A minibinder for a Kp4 domain protein

Target, the killer toxin Kp4 domain-containing protein of Heterodermia speciosa: MHFTTATILSALAAVPLASGLGINCRGSSGCVGSSSTMRNLQSRMQGVPADAYFSNGEQIICNEHQICVFFQSISGVKRQSAAQLGLNDLVAHGCNICGSDPTEPGNDVSKGQLTVNWVSQTHPTWGYVAD

Starting binder, 94 residues: MKTFEVPKEMTKKEKIKLLKEAYKYFKKEIKKLPKNNLKRIDILLQYIKGLIKDLEEDDSDDEGKSPEELAFLLKVVRKLVKKAKKKAKKAAKQ

Co-folded model of the target and the binder:
Amino acid sequence: MHFTTATILSALAAVPLASGLGINCRGSSGCVGSSSTMRNLQSRMQGVPADAYFSNGEQIICNEHQICVFFQSISGVKRQSAAQLGLNDLVAHGCNICGSDPTEPGNDVSKGQLTVNWVSQTHPTWGYVAD
Amino acid sequence: MKTFEVPKEMTKKEKIKLLKEAYKYFKKEIKKLPKNNLKRIDILLQYIKGLIKDLEEDDSDDEGKSPEELAFLLKVVRKLVKKAKKKAKKAAKQ
Repeated sequence: MHFTTATILSALAAVPLASGLGINCRGSSGCVGSSSTMRNLQSRMQGVPADAYFSNGEQIICNEHQICVFFQSISGVKRQSAAQLGLNDLVAHGCNICGSDPTEPGNDVSKGQLTVNWVSQTHPTWGYVAD
Repeated sequence: MKTFEVPKEMTKKEKIKLLKEAYKYFKKEIKKLPKNNLKRIDILLQYIKGLIKDLEEDDSDDEGKSPEELAFLLKVVRKLVKKAKKKAKKAAKQ
């Protein structure tokens, strides 16, 4: 944890009551336009090489409806296994089109998330998944 | 077909009630339609279930999607159900 608030120091080790957003199935209104599912992206991610790494904001894969997979609010890079785990979590949670899964303990997406959401312009490093 | 009235301001509890009511209504409306016409409708209904689960399980202060976003979602579902009913009617006449 390298972020410091200018005047606030957390001295307590106790996990706060759930005040941050956890795993969720939200997304922009663009998600409503998708005729493809999270499971299609989940399956496509298996084809991305296990030794691939992704930076913050990098679009990994997209479907044909501008729904893309990318990390947000992470420091450094994440491996393919972290993206796959995030998609597995989202599907198991019941997300069908869009959603966000925390990358860190504590179920708080503000500390890092694997995001599936609509984007206005697609440029996926690892290509598209067909319906 | 029912049009769901969506207030300009909604509590989390009101959003849950609206979405559950809409889900139940549209599931009933499509029950006897040919399944090959329902793929996109089913995807959106499952998306609605995910939004309901988020609102019910989220302890945060986040209020979820705005009433405007919910209205758009339900409008899209309604239009798709109307199209599926029209297509089923046309097929039955042939």

The site combines target loops, including Gly20 to Gly27, Ser34 to Thr37 and Gly94 to Cys98, with helical residues such as Ser29, Val32 and His93. The binder meets it with helices 2 and 3 and the loop between them. All structures and binding outcomes here are computed, not measured. Every mutation is in the binder, and each variant is built on the best design so far and compared with it.

Problem: Does Ile43→Glu + Asp54→Ala + Asp59→Ser impair binding?

Solution: Yes, predicted binding is severely impaired. In helix 2, Ile43 rests against the target's Ser35, Thr37 and Ile97, while Asp54 hydrogen-bonds to its His93 and Cys25 backbone. Loop residue Asp59 has no lasting contact. The variant has no reliable pose. Putting charge against Ile97 and removing the Asp54 carboxylate are both plausible causes.

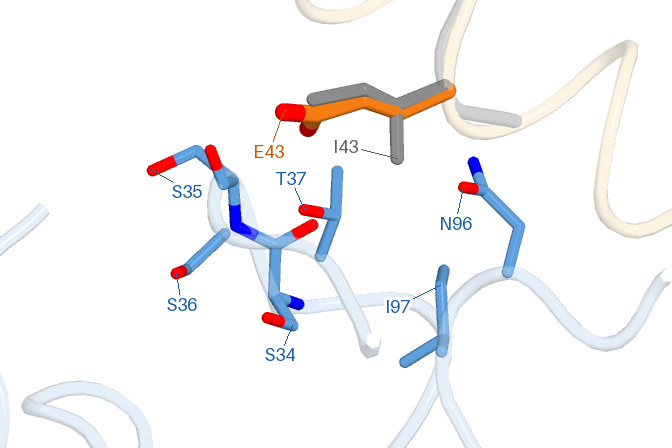
Ile43→Glu overlaid on the earlier pose near target Ser35, Thr37 and Ile97, with the old side chain gray, the new one orange and target residues blue. The close-ups each come from a single predicted structure, whose polar contacts are dashed; some don't hold up in repeat predictions, and the text doesn't count them.

Problem: Determine whether Arg40→Leu + Ser60→Pro retains, exceeds or falls short of the binding of the best design so far.

Solution: It is predicted to fall far short. Arg40, in helix 2, hydrogen-bonds to the target's Val32 backbone, and loop residue Ser60 lies against its Gly20. No dependable pose emerges. A leucine side chain cannot donate that bond, and proline restricts the loop, so either could be responsible.

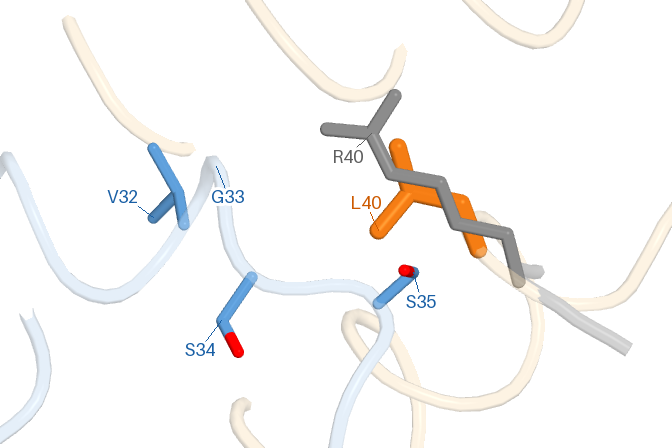
Arg40→Leu beside target Val32 and Ser35.

Problem: Is Gly50→Ile + Asp54→Leu a stronger binder than the best design so far?

Solution: No, it is modelled as much weaker. Gly50, in helix 2, just grazes the target's Cys25 and Gly94, and the variant cannot be placed with confidence. Isoleucine may crowd that spot, while leucine gives up the hydrogen bonds of Asp54. Both replacements of Asp54 accompany large losses, though neither comes alone.

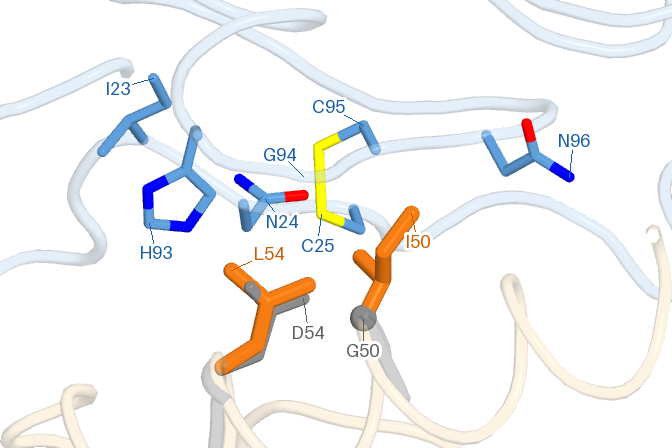
Gly50→Ile + Asp54→Leu overlaid on the earlier pose near target Asn24, Cys25, His93 and Gly94.

Problem: Is Asp58→Glu likely to hurt the interaction?

Solution: Yes, the prediction is that it hurts. Asp58, in the connecting loop, only brushes the target's Gly20 and Leu21, yet lengthening it by one carbon leaves the pose uncertain. Such faint contacts do not explain the loss.

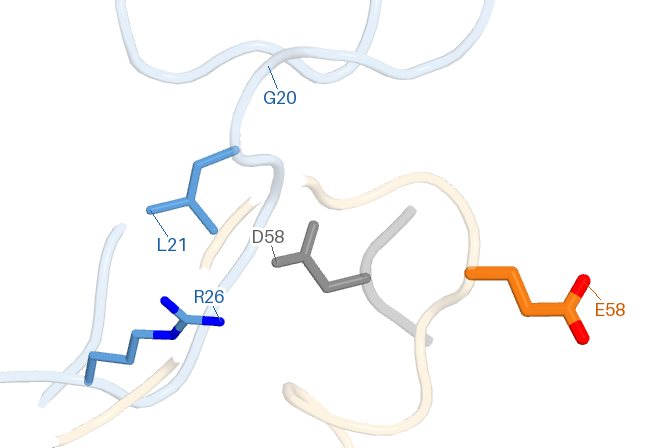
Asp58→Glu overlaid on the earlier pose near target Gly20, Leu21 and Arg26.

Problem: Is Leu51→Met + Asp62→Asn + Lys65→Arg harmful or helpful?

Solution: Harmful, by prediction. Leu51, in helix 2, lightly touches the target's Cys25 and Arg26. In the loop, Asp62 forms a salt bridge with that arginine, and Lys65 hydrogen-bonds to the target's Gly27 backbone. The variant finds no convincing pose. Removing a negative charge beside Arg26 while keeping a positive one nearby may be the cause.

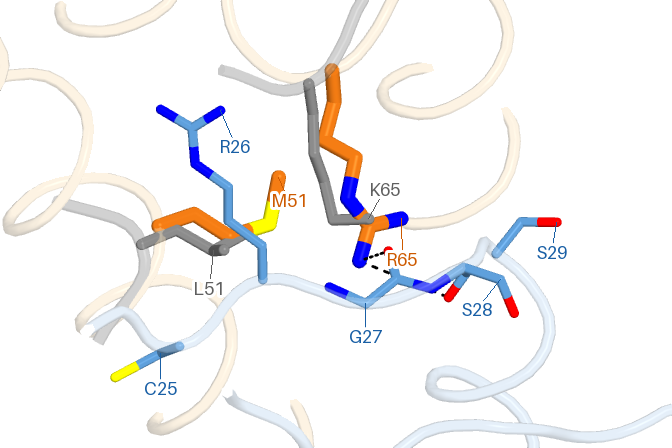
Leu51→Met and Lys65→Arg near target Cys25, Arg26 and Gly27.

Problem: Does Lys65→Glu improve binding, or is it a liability?

Solution: It improves predicted binding and is carried forward. Position 65 hydrogen-bonds to the target's Gly27 backbone both before and after, so no new contact there accounts for the gain. Charge probably does: glutamate complements the target's neighbouring Arg26, which lysine would repel.

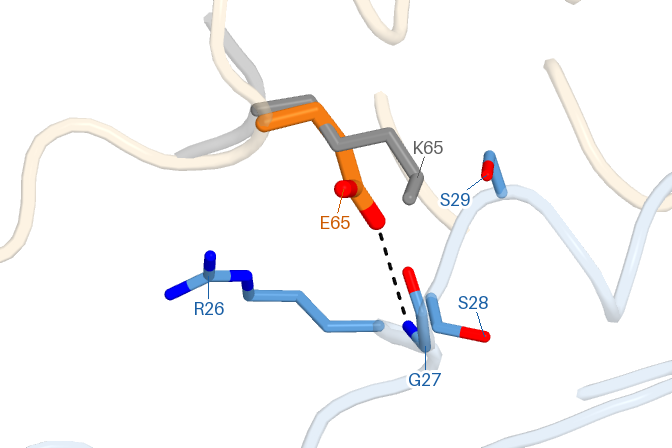
Lys65→Glu beside target Arg26 and Gly27.

Problem: Does Asp62→Glu + Phe72→Arg impair binding?

Solution: Yes, the computed loss is large. Asp62 touches the target's Leu21 and pairs with its Arg26, while Phe72, in helix 3, covers its Ser29 and Val32. The variant has no trustworthy pose. Glutamate preserves the charge at 62, so a charged arginine facing Val32 is the likelier culprit, though it is not tested alone.

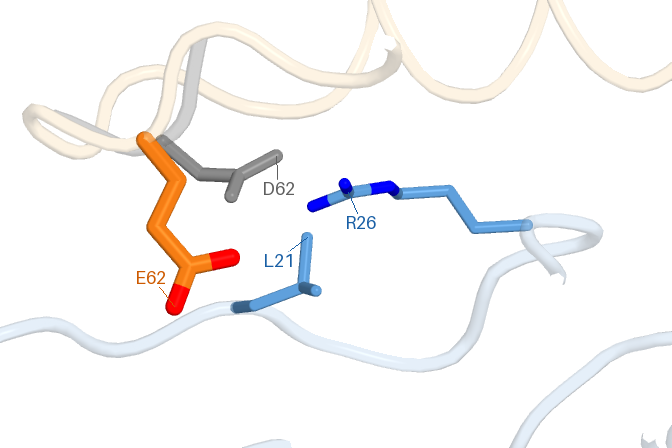
Asp62→Glu overlaid on the earlier pose near target Leu21 and Arg26.

Problem: Determine whether Phe72→Leu retains, exceeds or falls short of the binding of the best design so far.

Solution: It falls short in the prediction. Phenylalanine lies against the target's Ser29 and Val32, whereas leucine only skims Ser29 and no longer reaches Val32. Being hydrophobic seems insufficient here, and the ring's breadth and reach probably matter.

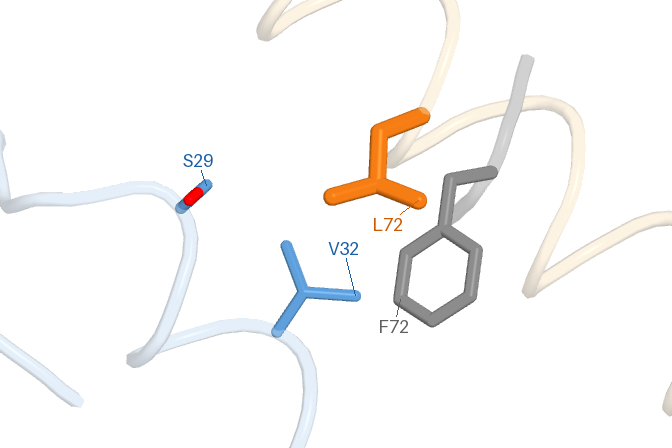
Phe72→Leu beside target Ser29 and Val32.

Problem: Is Tyr47→Lys + Glu65→Gln + Val76→Ile a stronger binder than the best design so far?

Solution: No, it is expected to be far weaker. Tyr47, in helix 2, sits on the target's Ile97, Glu65 bonds to its Gly27 backbone, and Val76, in helix 3, meets its Val32. No pose is well supported. The variant trades an aromatic ring for a charge, neutralizes the helpful glutamate and adds bulk at Val32, and these effects cannot be separated.

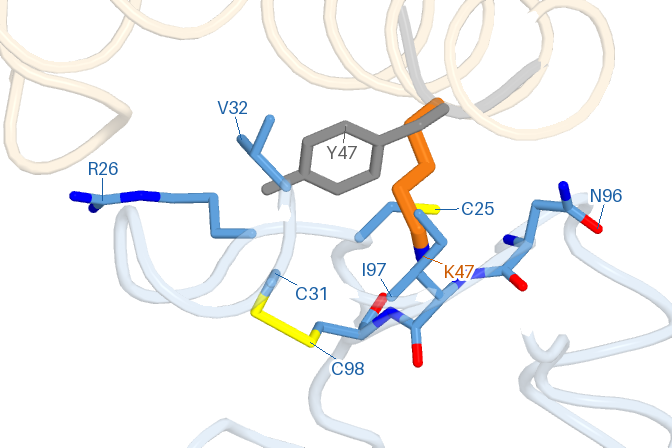
Tyr47→Lys overlaid on the earlier pose near target Cys31, Val32 and Ile97.

Problem: Is Arg40→Gln + Val76→Met likely to hurt the interaction?

Solution: Yes, modelled binding declines. Gln40 stays against the target's Ser35, but its hydrogen bond goes to the backbone of Ser34 instead of Val32. Met76 contacts the target's Val32 just as valine does. The shifted bond or the longer, more flexible methionine could be at fault, but the contacts do not settle it.

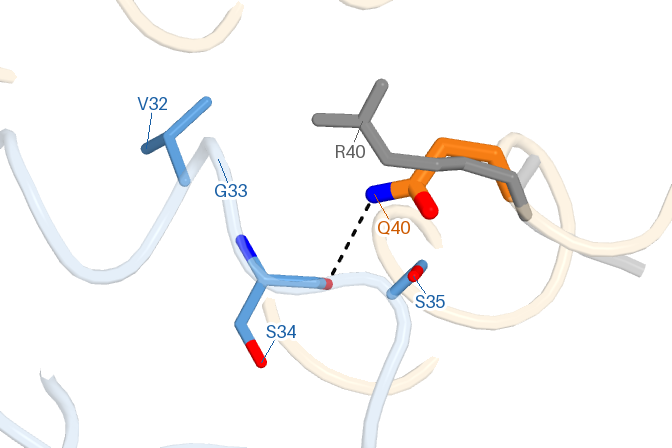
Arg40→Gln beside target Val32, Ser34 and Ser35.

Problem: Is Leu44→His + Glu65→Met harmful or helpful?

Solution: Very harmful, according to the prediction. Leu44, in helix 2, is part of the hydrophobic cover over the target's Val32, and Glu65 bonds to its Gly27 backbone. The variant settles into no clear pose. Polar histidine may suit Val32 poorly, and methionine removes the negative charge near the target's Arg26.

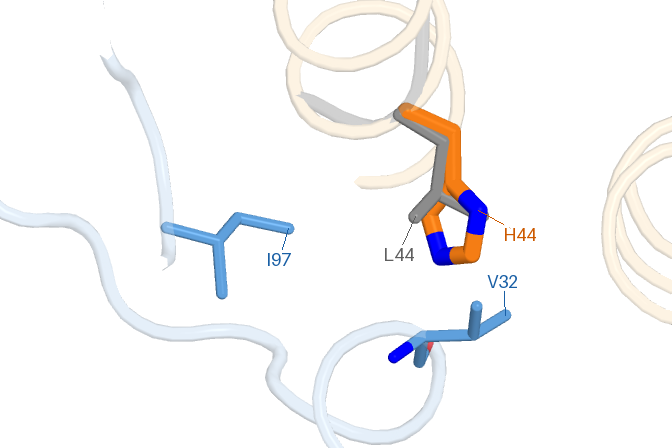
Leu44→His overlaid on the earlier pose near target Val32 and Ile97.

Problem: Does Ser60→Phe improve binding, or is it a liability?

Solution: It is a predicted liability. Serine nestles against the target's Gly20, but phenylalanine keeps no steady contact with the target. This loop position may suit a small side chain better than a bulky ring.

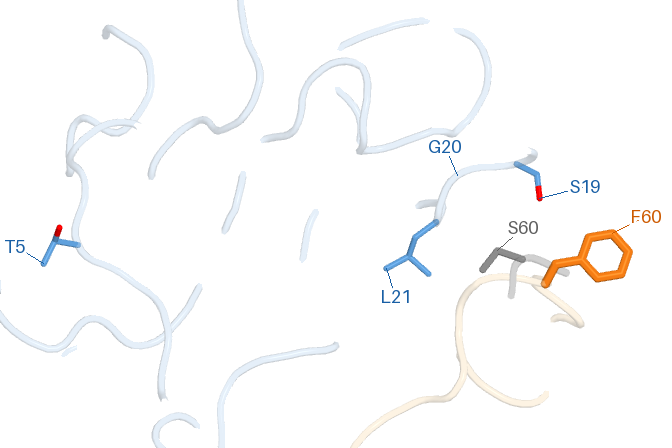
Ser60→Phe near target Ser19, Gly20 and Leu21.

Problem: Does Arg40→Gln + Leu51→Phe + Asp58→Ala impair binding?

Solution: No, predicted binding improves greatly, and all three mutations are carried forward. Gln40 now hydrogen-bonds to the target backbone at both Val32 and Ser34, a role that suits an amide, and still touches Ser35. Position 51 goes from resting on the target's Arg26 to grazing its Cys25, and Ala58 gives up the aspartate's faint contacts with target Gly20 to Gly22.

Elsewhere, the binder's Tyr47 gains the target's Cys31 and Val32, and Glu65 comes against its Arg26. The binder's Lys53 loses its hydrogen bond to the target's His93 backbone, and Asp62 loses its contact with target Leu21 and salt bridge with Arg26. The binder seems to sit a little differently. No single mutation can take the credit, especially as Gln40 also appears in a weaker variant.

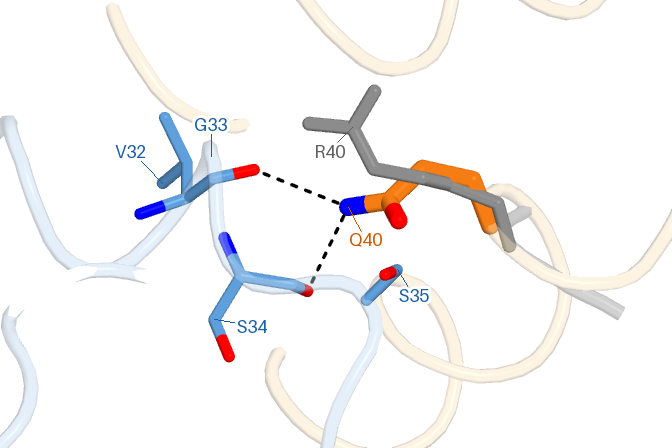
Arg40→Gln with target Val32, Gly33, Ser34 and Ser35.

Problem: Determine whether Glu69→Asp retains, exceeds or falls short of the binding of the best design so far.

Solution: Its computed binding falls far short. Glu69, in helix 3, forms a salt bridge with the target's Arg26. Asp69 instead touches the target's Trp118 and hydrogen-bonds to its Ser120, outside the original site, and the binder's Gln40 leaves target Ser35. The shorter acid probably cannot reach Arg26, letting the binder shift.

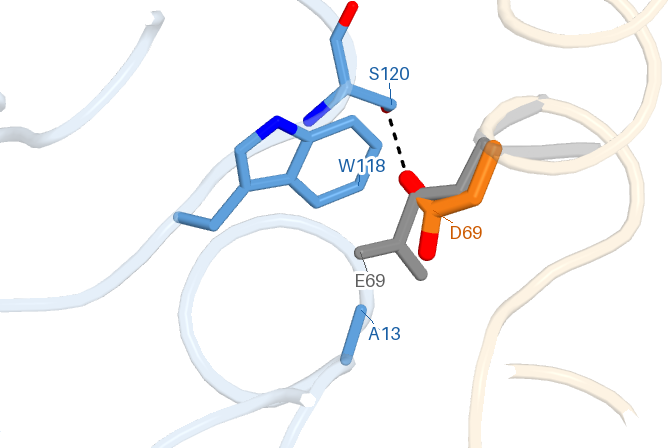
Glu69→Asp near target Ala13, Trp118 and Ser120, with the earlier binder overlaid on the variant's pose.

Problem: Is Phe26→Tyr a stronger binder than the best design so far?

Solution: No, it is predicted to be about equivalent and is not kept. Position 26 lies in the binder's helix 1, where neither ring makes a lasting target contact, so the added hydroxyl presumably has little to act on.

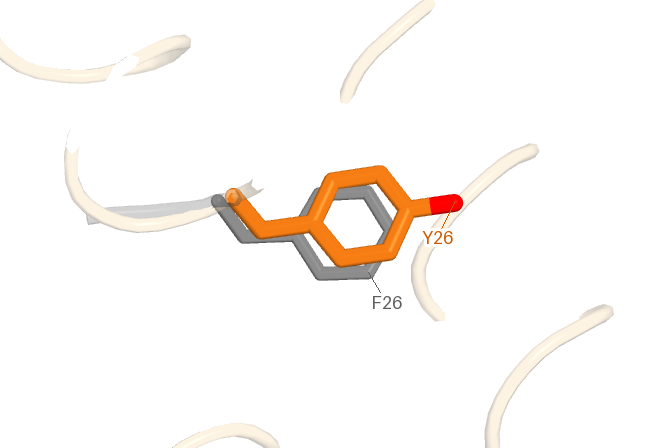
Phe26→Tyr, with no target residue close enough to draw.

Problem: Is Thr3→Val + Ser66→Thr likely to hurt the interaction?

Solution: No, it is expected to help, and both mutations are carried forward. Position 3, in a loop at the binder's N-terminus, has no steady target contact before or after. Ser66, in the connecting loop, has none either, but Thr66 brushes the target's Arg26. Branched threonine might steady the loop, though this light touch explains little and neither mutation is isolated.

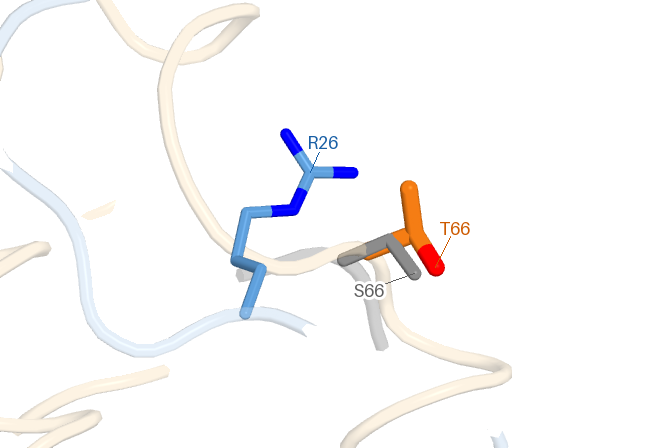
Ser66→Thr beside target Arg26.

Problem: Is Gly64→Lys + Glu65→Phe + Val76→Ile harmful or helpful?

Solution: Strongly harmful, as modelled. The loop backbone at Gly64 hydrogen-bonds to the target's Arg26, Glu65 lies against the same arginine, and Val76 contacts the target's Val32. No credible pose results. Adding a positive charge and removing a negative one beside Arg26 is a likely cause, though lost glycine flexibility or the larger isoleucine may contribute.

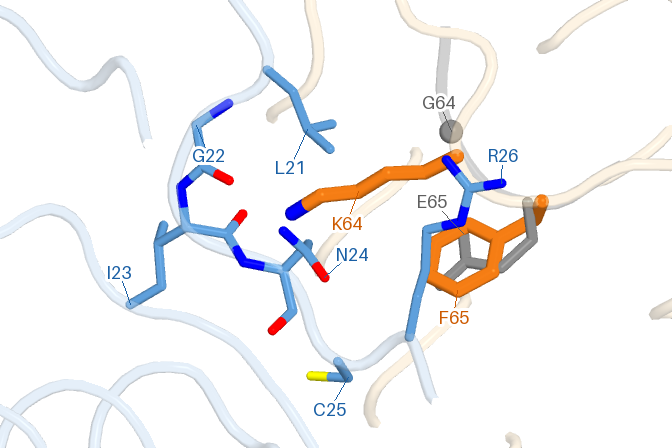
Gly64→Lys + Glu65→Phe overlaid on the earlier pose near target Asn24, Cys25 and Arg26.

The best design overall carries Thr3→Val + Arg40→Gln + Leu51→Phe + Asp58→Ala + Lys65→Glu + Ser66→Thr. It is predicted to bind far better than the starting binder, with a confidently modelled interface.

Final binder: MKVFEVPKEMTKKEKIKLLKEAYKYFKKEIKKLPKNNLKQIDILLQYIKGFIKDLEEADSDDEGETPEELAFLLKVVRKLVKKAKKKAKKAAKQ

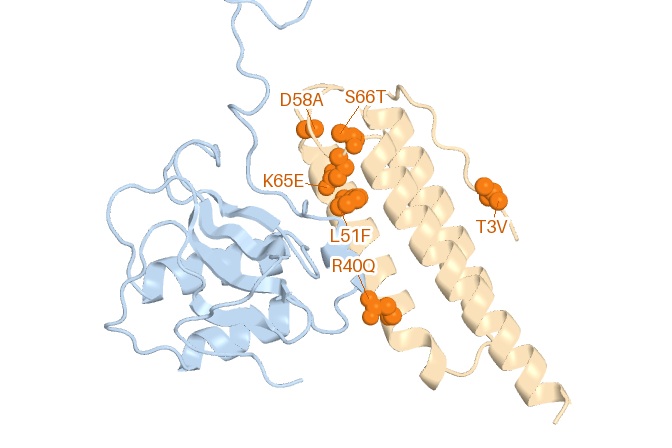
The whole final complex, with the target pale blue, the binder pale orange and side chains that differ from the start as orange spheres.

The predictions favor a hydrophobic cover over the target's Val32 and Ile97, supplied by the binder's Ile43, Leu44, Tyr47, Phe72 and Val76. The evidence is clearest for a large ring at 72, where leucine is not enough. Charged or polar replacements in this cover appear only in combinations with large predicted losses.

Around the target's Arg26, the predictions favor negative charge with enough reach: glutamate at binder positions 65 and 69, alongside the backbone hydrogen bond of Gly64. Aspartate at 69 and positive side chains in this stretch are best avoided.

Polar binder residues hold the edges, with Gln40 bonding to the target backbone at Val32 and Ser34, and Asp54 to the target's His93 and Cys25 backbone. In the final model, the binder's Gln46, Phe51 and Lys53 also rest against the target's Asn96, Cys25 and His93, respectively. Finally, the predictions favor small side chains at binder positions 58 and 60, near the target's Gly20, where enlarging either one weakens modelled binding.